Here's the target, which is annotated as a cellulose synthase from Sphingomonas and may be only one domain of it: MSKPMLMPWRLDASEAGLQPPVMLACHMVDEAWEVAEPVQAQAFFRAIGARIARAYPLSEAHSNDEIFAAMNAFWAESGWGRAVLRFARGGLQIEHSDLPLAPSGMDEGRWHETTVAVLSGIYDHWLGQLGGGASIRTRVIGSSERSVEFFYGA
And here's the 93-residue minibinder everything starts from: SDEVEELLEEILDADDIDEFIEAVEELLEVIKDSEDKNEKKLYQNLDFLKEMYESIMEAIDESDEDNDEEKEELEEEFKENVRKHVREYRRRQ

Cellulose synthase is the enzyme that links glucose units into cellulose. Nothing here has been tested at the bench: the structures and the effects on binding all come out of a model.

The site is a mixed surface. On the target, E60 to S63 form a loop that runs into a helix carrying N64, E66, I67 and F68. Beside it is a greasy patch made of F87, L92, L127, L130 and Y152. R89 and G90 sit in a loop at one edge, and a glycine-rich loop, G131 to I136, sits at another. The starting binder lays its helix 3 across all of this, with K37, K40 and Y43 near the E60/H62 end, F48 and M52 over the greasy patch, and E62 in a salt bridge with target R89. Each variant below is built on the running best at that point.

Y43H is first, on helix 3. Incorporating it is predicted to boost affinity, so it becomes part of the running best. Y43 packs against target H62. H43 still packs there, and its side chain also hydrogen-bonds to the backbone of H62. My inference is that a smaller, polar ring suits this spot because it can do both jobs.

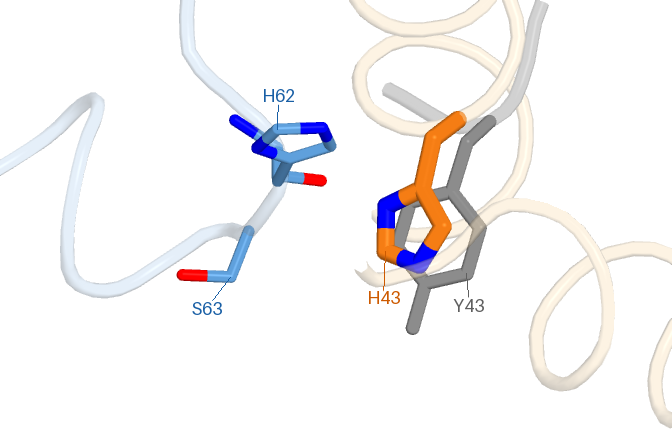
Close-up of Y43H with the old side chain in gray, the new one in orange and target residues H62 and S63 in blue. These views use one predicted model apiece and draw its polar contacts as dashes; the text counts only contacts that most of the models share.

Next is D47E/L74Y, with one mutation on helix 3 and one on helix 4. In this variant, the binder's predicted hold on the target is stronger, and both mutations are kept. D47 hydrogen-bonds to target N64. E47 bonds to the backbone of N64 instead and also packs on S63 and N64. Residue 74 has no lasting contact before or after. The longer acid probably reaches more of the target, but the two mutations aren't separated here.

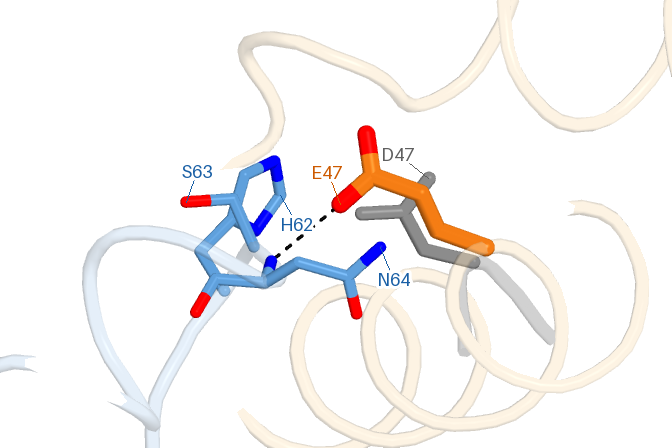
Close-up of D47E with target residues H62, S63 and N64.

K32T/Q44N changes a loop residue and a helix 3 residue. The model says it weakens binding, so the running best stays put. T32 keeps the backbone hydrogen bond to target H62 that K32 makes. Q44 packs on A61, I67 and L130, while N44 holds on to A61 alone. The shorter side chain giving up two greasy neighbors is a plausible reason, though K32T could contribute.

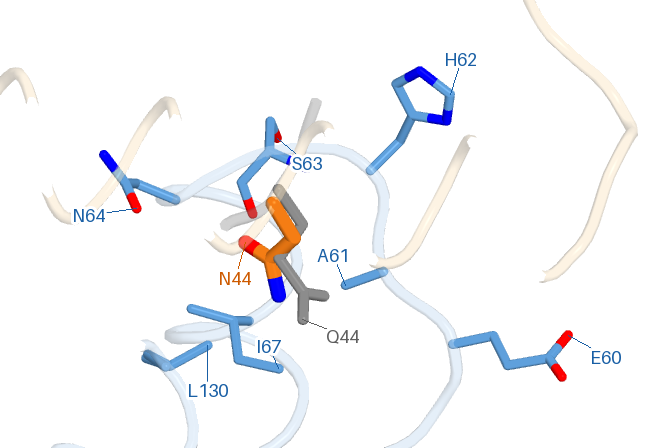
Close-up of Q44N with target residues E60, A61, H62, S63, N64, I67 and L130.

Now E51Y/E62Q, both on helix 3. If this pair goes ahead, the running best is predicted to be the better binder of the target by a wide margin, so neither is adopted. E51 packs on target F87, and E62 pairs its negative charge with R89. The model gives no trustworthy placement for the variant, so there are no new contacts to read. Losing the charge opposite R89 may hurt, but the large tyrosine arrives at the same time.

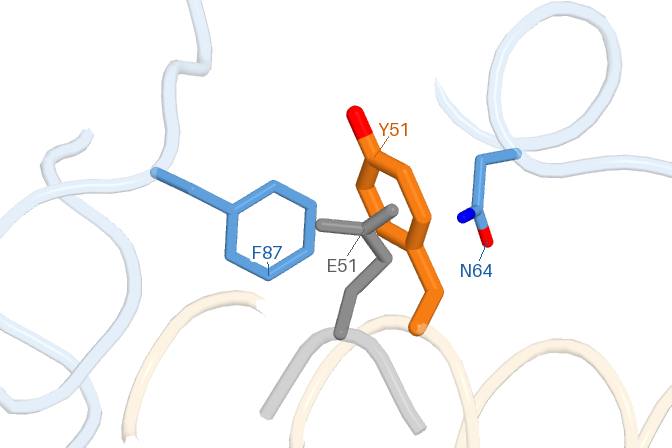
Close-up of E51Y with target residues N64 and F87.

N81L is a single mutation on helix 4. Incorporating it is not expected to alter affinity, and N81 stays. The asparagine only grazes target G131 and G133, and the leucine does much the same with G132 added. Swapping polar for greasy probably matters little where the contact is this light.

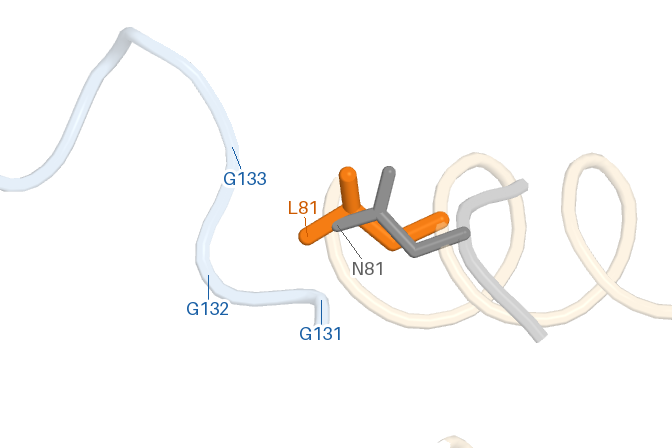
Close-up of N81L with target residues G131, G132 and G133.

K37H/F48S returns to helix 3. In this variant, the binder's predicted hold on the target is far weaker, and it's dropped. K37 packs on E60, and H37 has no lasting contact. F48 is buried among N64, F87, L92, L127, L130 and Y152, whereas S48 touches H62 and hydrogen-bonds to the backbone of A61. The binder also sits differently, so this isn't a clean side-chain comparison. Still, a small polar serine seems a poor replacement for an aromatic ring in a greasy patch.

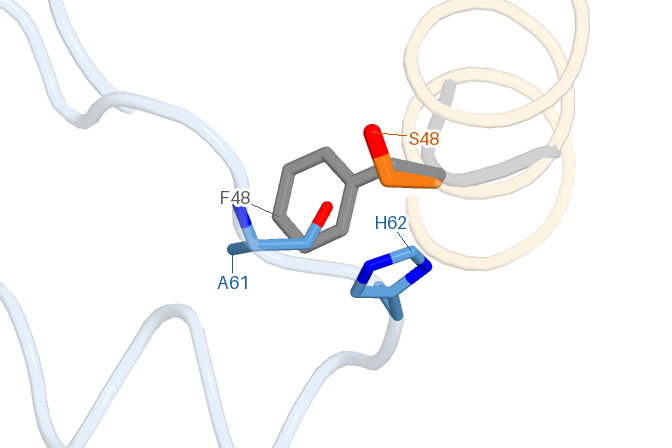
Close-up of F48S, with the old binder laid onto the new pose and target residues A61 and H62 drawn.

A59I is near the far end of helix 3. It is predicted to have no effect on binding, and the alanine stays. A59 packs on target R89, and I59 packs on R89 and G90. The extra greasy bulk finds another neighbor, but beside a charged arginine that may be worth little.

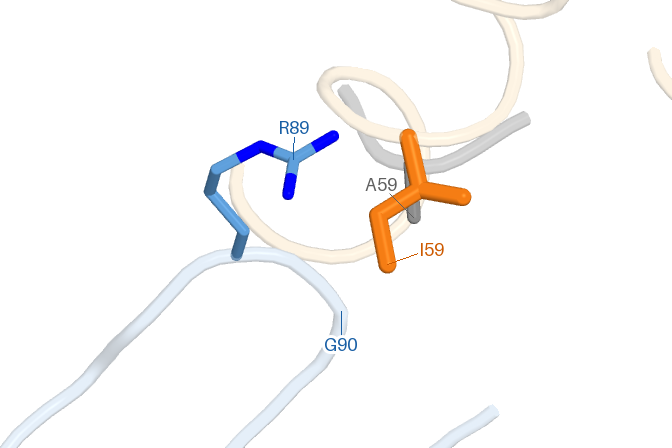
Close-up of A59I with target residues R89 and G90.

N81Q goes back to helix 4. If it goes ahead, the running best should be matched as a binder of the target, so there's no reason to switch. Q81 packs on G133, where N81 only brushes G131 and G133. Both side chains are polar and differ little in size, which fits the flat result.

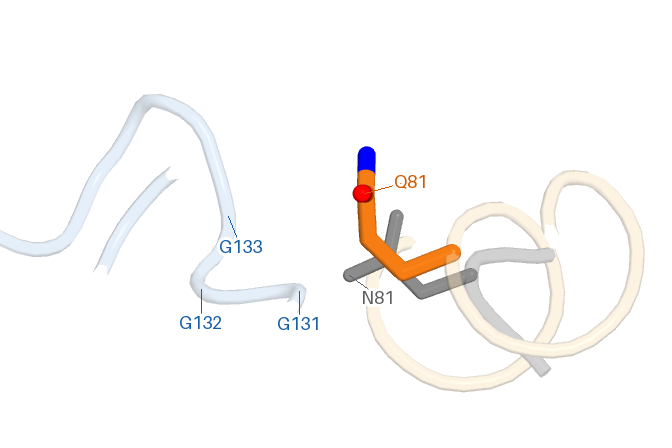
Close-up of N81Q with target residues G131, G132 and G133.

Q44G/M52L puts two mutations on helix 3. Incorporating them is predicted to boost affinity, and both join the running best. G44 gives up the glutamine's packing on A61, I67 and L130, but its backbone now shares a hydrogen bond with the backbone of H62. L52 keeps the methionine's three neighbors, F87, G91 and Y152. Elsewhere, binder N81 now packs on G131, and F48 lets go of Y152. Having no side chain at 44 may allow the backbones to come together, although M52L could be helping too.

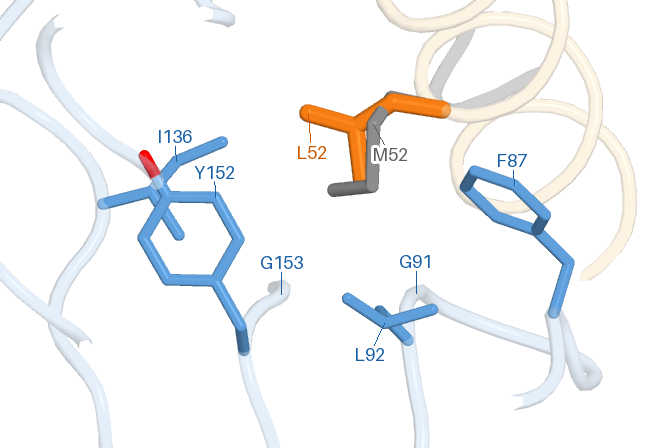
Close-up of M52L with target residues F87, G91, L92, I136, Y152 and G153.

H43N/E51N is another helix 3 pair. In this variant, the binder's predicted hold on the target is weaker, and the running best is unchanged. N43 keeps the hydrogen bond to the backbone of H62 but loses the packing on it. N51 still packs on F87, as E51 does. The missing ring at 43 is the visible loss, but the removal of the charge at 51 can't be ruled out.

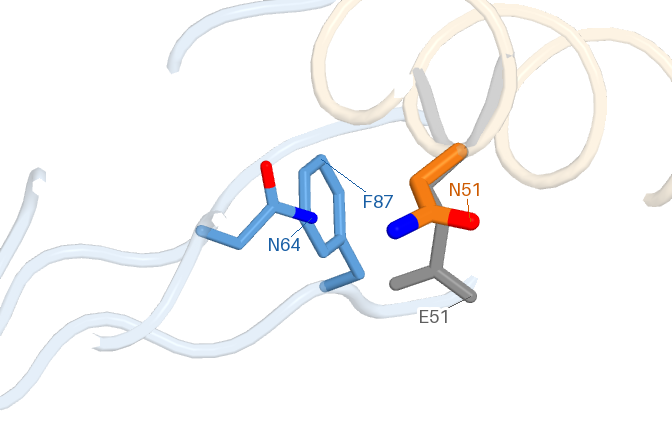
Close-up of E51N with target residues N64 and F87.

L28M/K40R covers helix 2 and helix 3. The model says it improves binding, so both are carried forward. Residue 28 has no lasting target contact either way. K40 packs on H62. R40 does too, and adds a backbone hydrogen bond to H62 and a salt bridge with target E66. Y74 also picks up packing on I136. Pairing opposite charges at 40 and E66 is the likeliest gain, with the caveat that L28M came along.

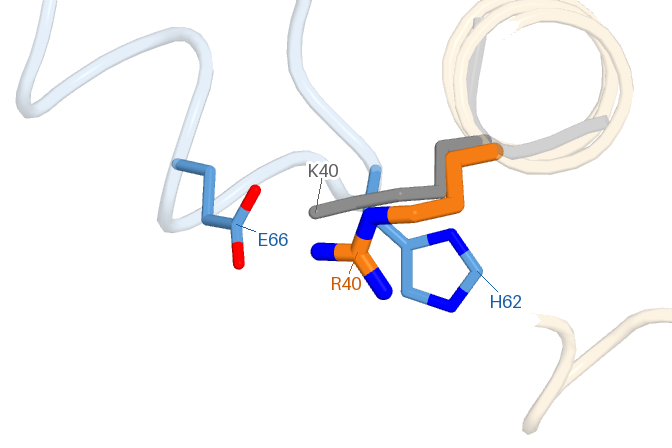
Close-up of K40R with target residues H62 and E66.

E47T tests position 47 on its own. If it goes ahead, the running best is predicted to be the better binder of the target, so E47 remains. The glutamate packs on S63 and N64 and hydrogen-bonds to the backbone of N64, while the threonine just skims H62 and N64. F48 gains packing on I67, and the salt bridge between binder R92 and target E60 disappears. Threonine is probably too short to replace what glutamate does here.

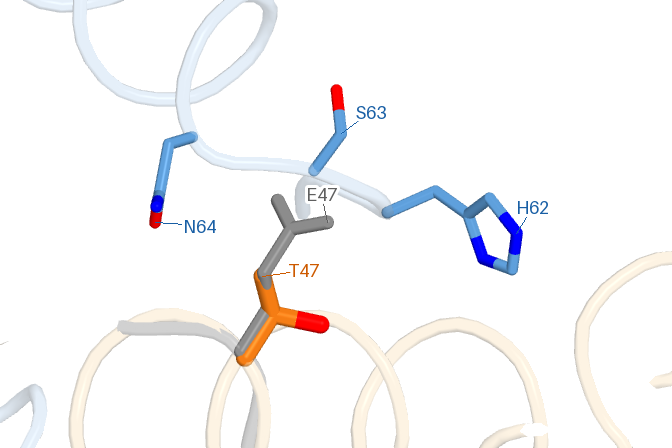
Close-up of E47T with target residues H62, S63 and N64.

E80R/N81A is a neighboring pair on helix 4. Incorporating it is not expected to alter affinity, and neither mutation is taken. Residue 80 has no lasting contact before or after. In the current running best, N81 packs on G131 and hydrogen-bonds to its backbone, and A81 keeps only the packing. I56 also loses its contact with A154. That hydrogen bond may simply contribute little.

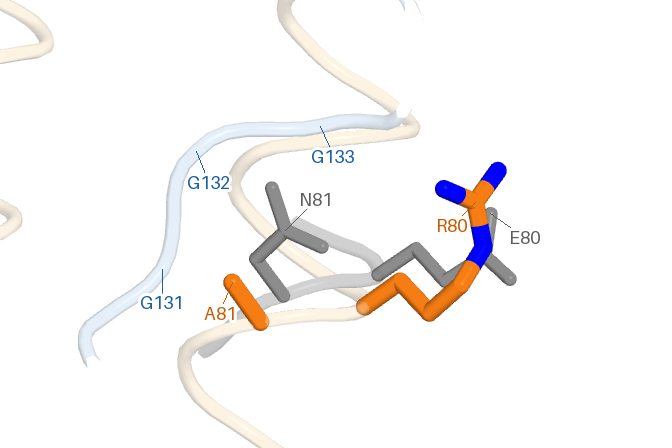
Close-up of N81A and E80R with target residues G131, G132 and G133.

N45G/F48E is on helix 3. In this variant, the binder's predicted hold on the target is far weaker, so it goes no further. N45 only grazes L130. F48 packs on N64, F87, L92, L127 and L130, and its backbone hydrogen-bonds to N64. The model can't place the variant reliably, so the new contacts are unknown. A negative charge among those greasy residues is a sensible suspect, but N45G also adds a flexible glycine to the helix.

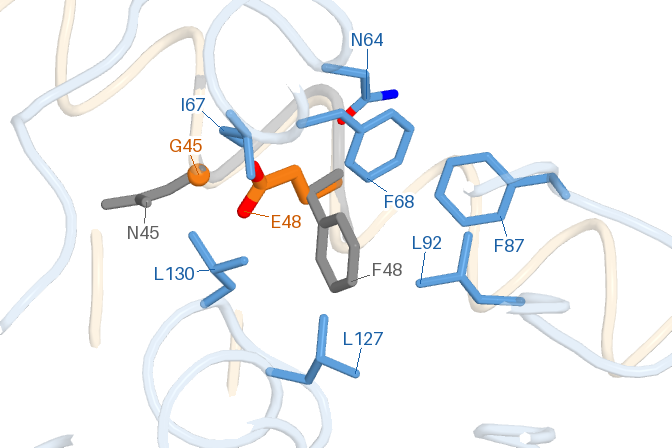
Close-up of F48E and N45G, with the variant laid onto the earlier design's pose and target residues N64, I67, F68, F87, L92, L127 and L130 drawn.

K41E reverses a charge on helix 3. It is predicted to have no effect on binding, and the lysine stays. K41 packs on target E60, while E41 only touches E60 and A61 lightly. The R92 salt bridge with E60 goes missing as well. You'd expect an acid facing an acid to cost something, and the contacts don't explain why it doesn't.

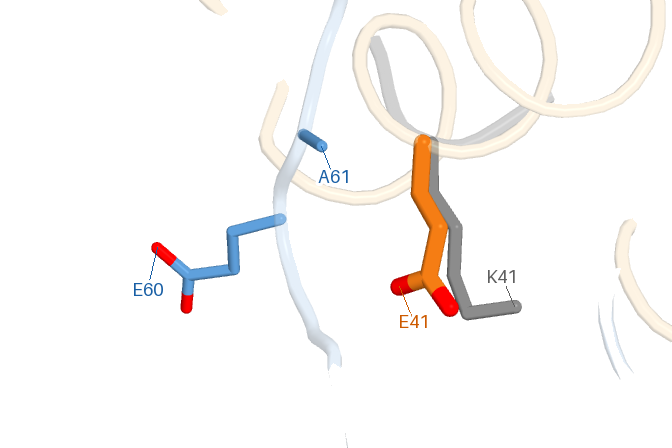
Close-up of K41E with target residues E60 and A61.

G44V/E62Q changes two helix 3 positions. If it goes ahead, the running best is predicted to be the better binder of the target by a wide margin, so both are rejected. V44 packs on H62, S63 and I67 but loses the backbone-to-backbone hydrogen bond with H62. Q62 trades the salt bridge with R89 for a hydrogen bond and packing. F48, Y74 and H85 each gain a contact, while R40 loses its salt bridge with E66, K41 its packing on E60, and F48 its backbone bond to N64. The bulk at 44 may push the helix off its best fit, but the lost charge at 62 is mixed in.

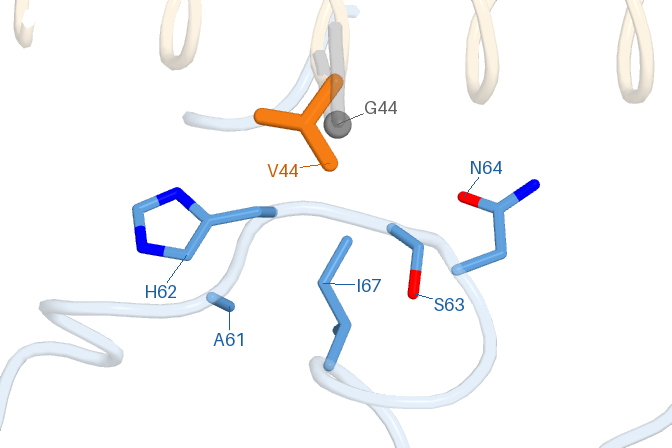
Close-up of G44V with target residues A61, H62, S63, N64 and I67.

L49Y/I56S is also on helix 3. Incorporating it is predicted to reduce affinity sharply, and the running best holds. L49 packs on G131. Y49 packs on G131 and G132 and hydrogen-bonds to the backbone of both. I56 packs on A154, while S56 instead bonds to the backbone of G90. N81's hydrogen bond to G131 and R92's salt bridge with E60 are both lost. The new contacts look good on paper, so the size of the drop isn't really explained. Less greasy surface at 56 may be part of it.

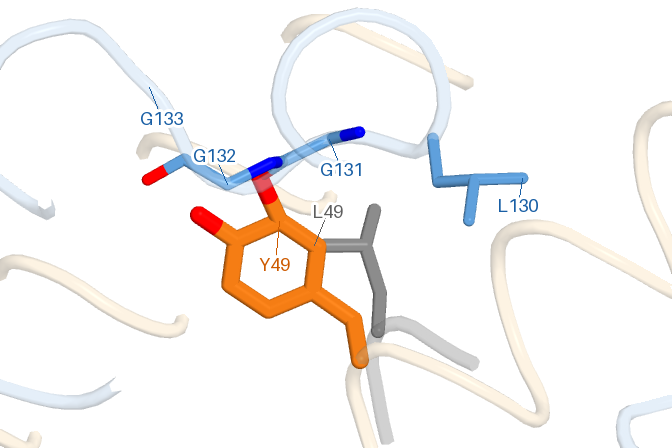
Close-up of L49Y with target residues L130, G131, G132 and G133.

F48P/E62D is again on helix 3. In this variant, the binder's predicted hold on the target is far weaker, and it's discarded. F48 fills the greasy patch, and E62 pairs with R89. Once more the model offers no dependable placement. Proline tends to break helices and lacks the aromatic ring, so it's a likely culprit, but the shorter acid at 62 changes at the same time.

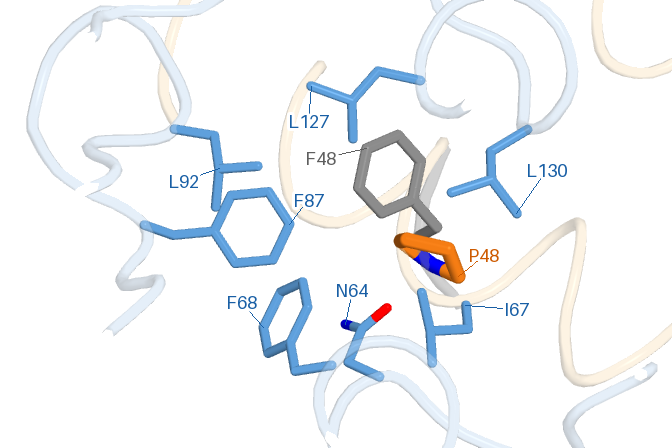
Close-up of F48P, with the variant laid onto the earlier design's pose and target residues N64, I67, F68, F87, L92, L127 and L130 drawn.

So the overall best is the running best as it has stood since L28M/K40R. It carries L28M, K40R, Y43H, Q44G, D47E, M52L and L74Y, and is predicted to bind far better than the starting design: SDEVEELLEEILDADDIDEFIEAVEELMEVIKDSEDKNERKLHGNLEFLKELYESIMEAIDESDEDNDEEKEEYEEEFKENVRKHVREYRRRQ

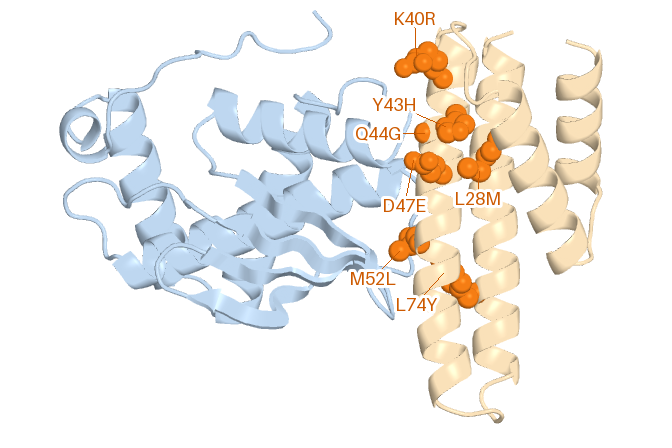
The whole final complex, with the target in pale blue, the binder in pale orange and the side chains that differ from the start as orange spheres.

What does this target want, then? The predictions favor a helix 3 that carries most of the interface, with a different demand at each stretch. Over the greasy patch, position 48 wants a large aromatic. Serine, glutamate and proline all do far worse there, and although each came with a second mutation, the pattern is consistent. Position 52 wants something greasy, and leucine keeps all of methionine's contacts.

Around target H62 and N64, the model favors close, specific contacts. Position 43 does best with histidine, which packs and hydrogen-bonds, where tyrosine only packs and asparagine only bonds. Position 44 does best with glycine, the only residue tried there that shows the backbone bond to H62, so avoid side-chain bulk. Position 47 wants glutamate. Threonine is worse on its own, while the gain over aspartate came together with L74Y. At position 40, arginine can reach target E66, which suggests a positive charge with good reach.

At the R89 end, keep glutamate at 62. Both glutamine and aspartate appear only in variants that do far worse, but always beside another mutation, so treat that as a caution. The same goes for leaving E51, L49 and I56 alone. Positions 41, 59 and 81 look tolerant, so they're reasonable places to change for other reasons. Above all, avoid putting polar, charged or helix-breaking residues into the greasy patch, and don't judge a mutation by how many new contacts it makes: V44 and Y49 both gain some, in variants predicted to bind far worse.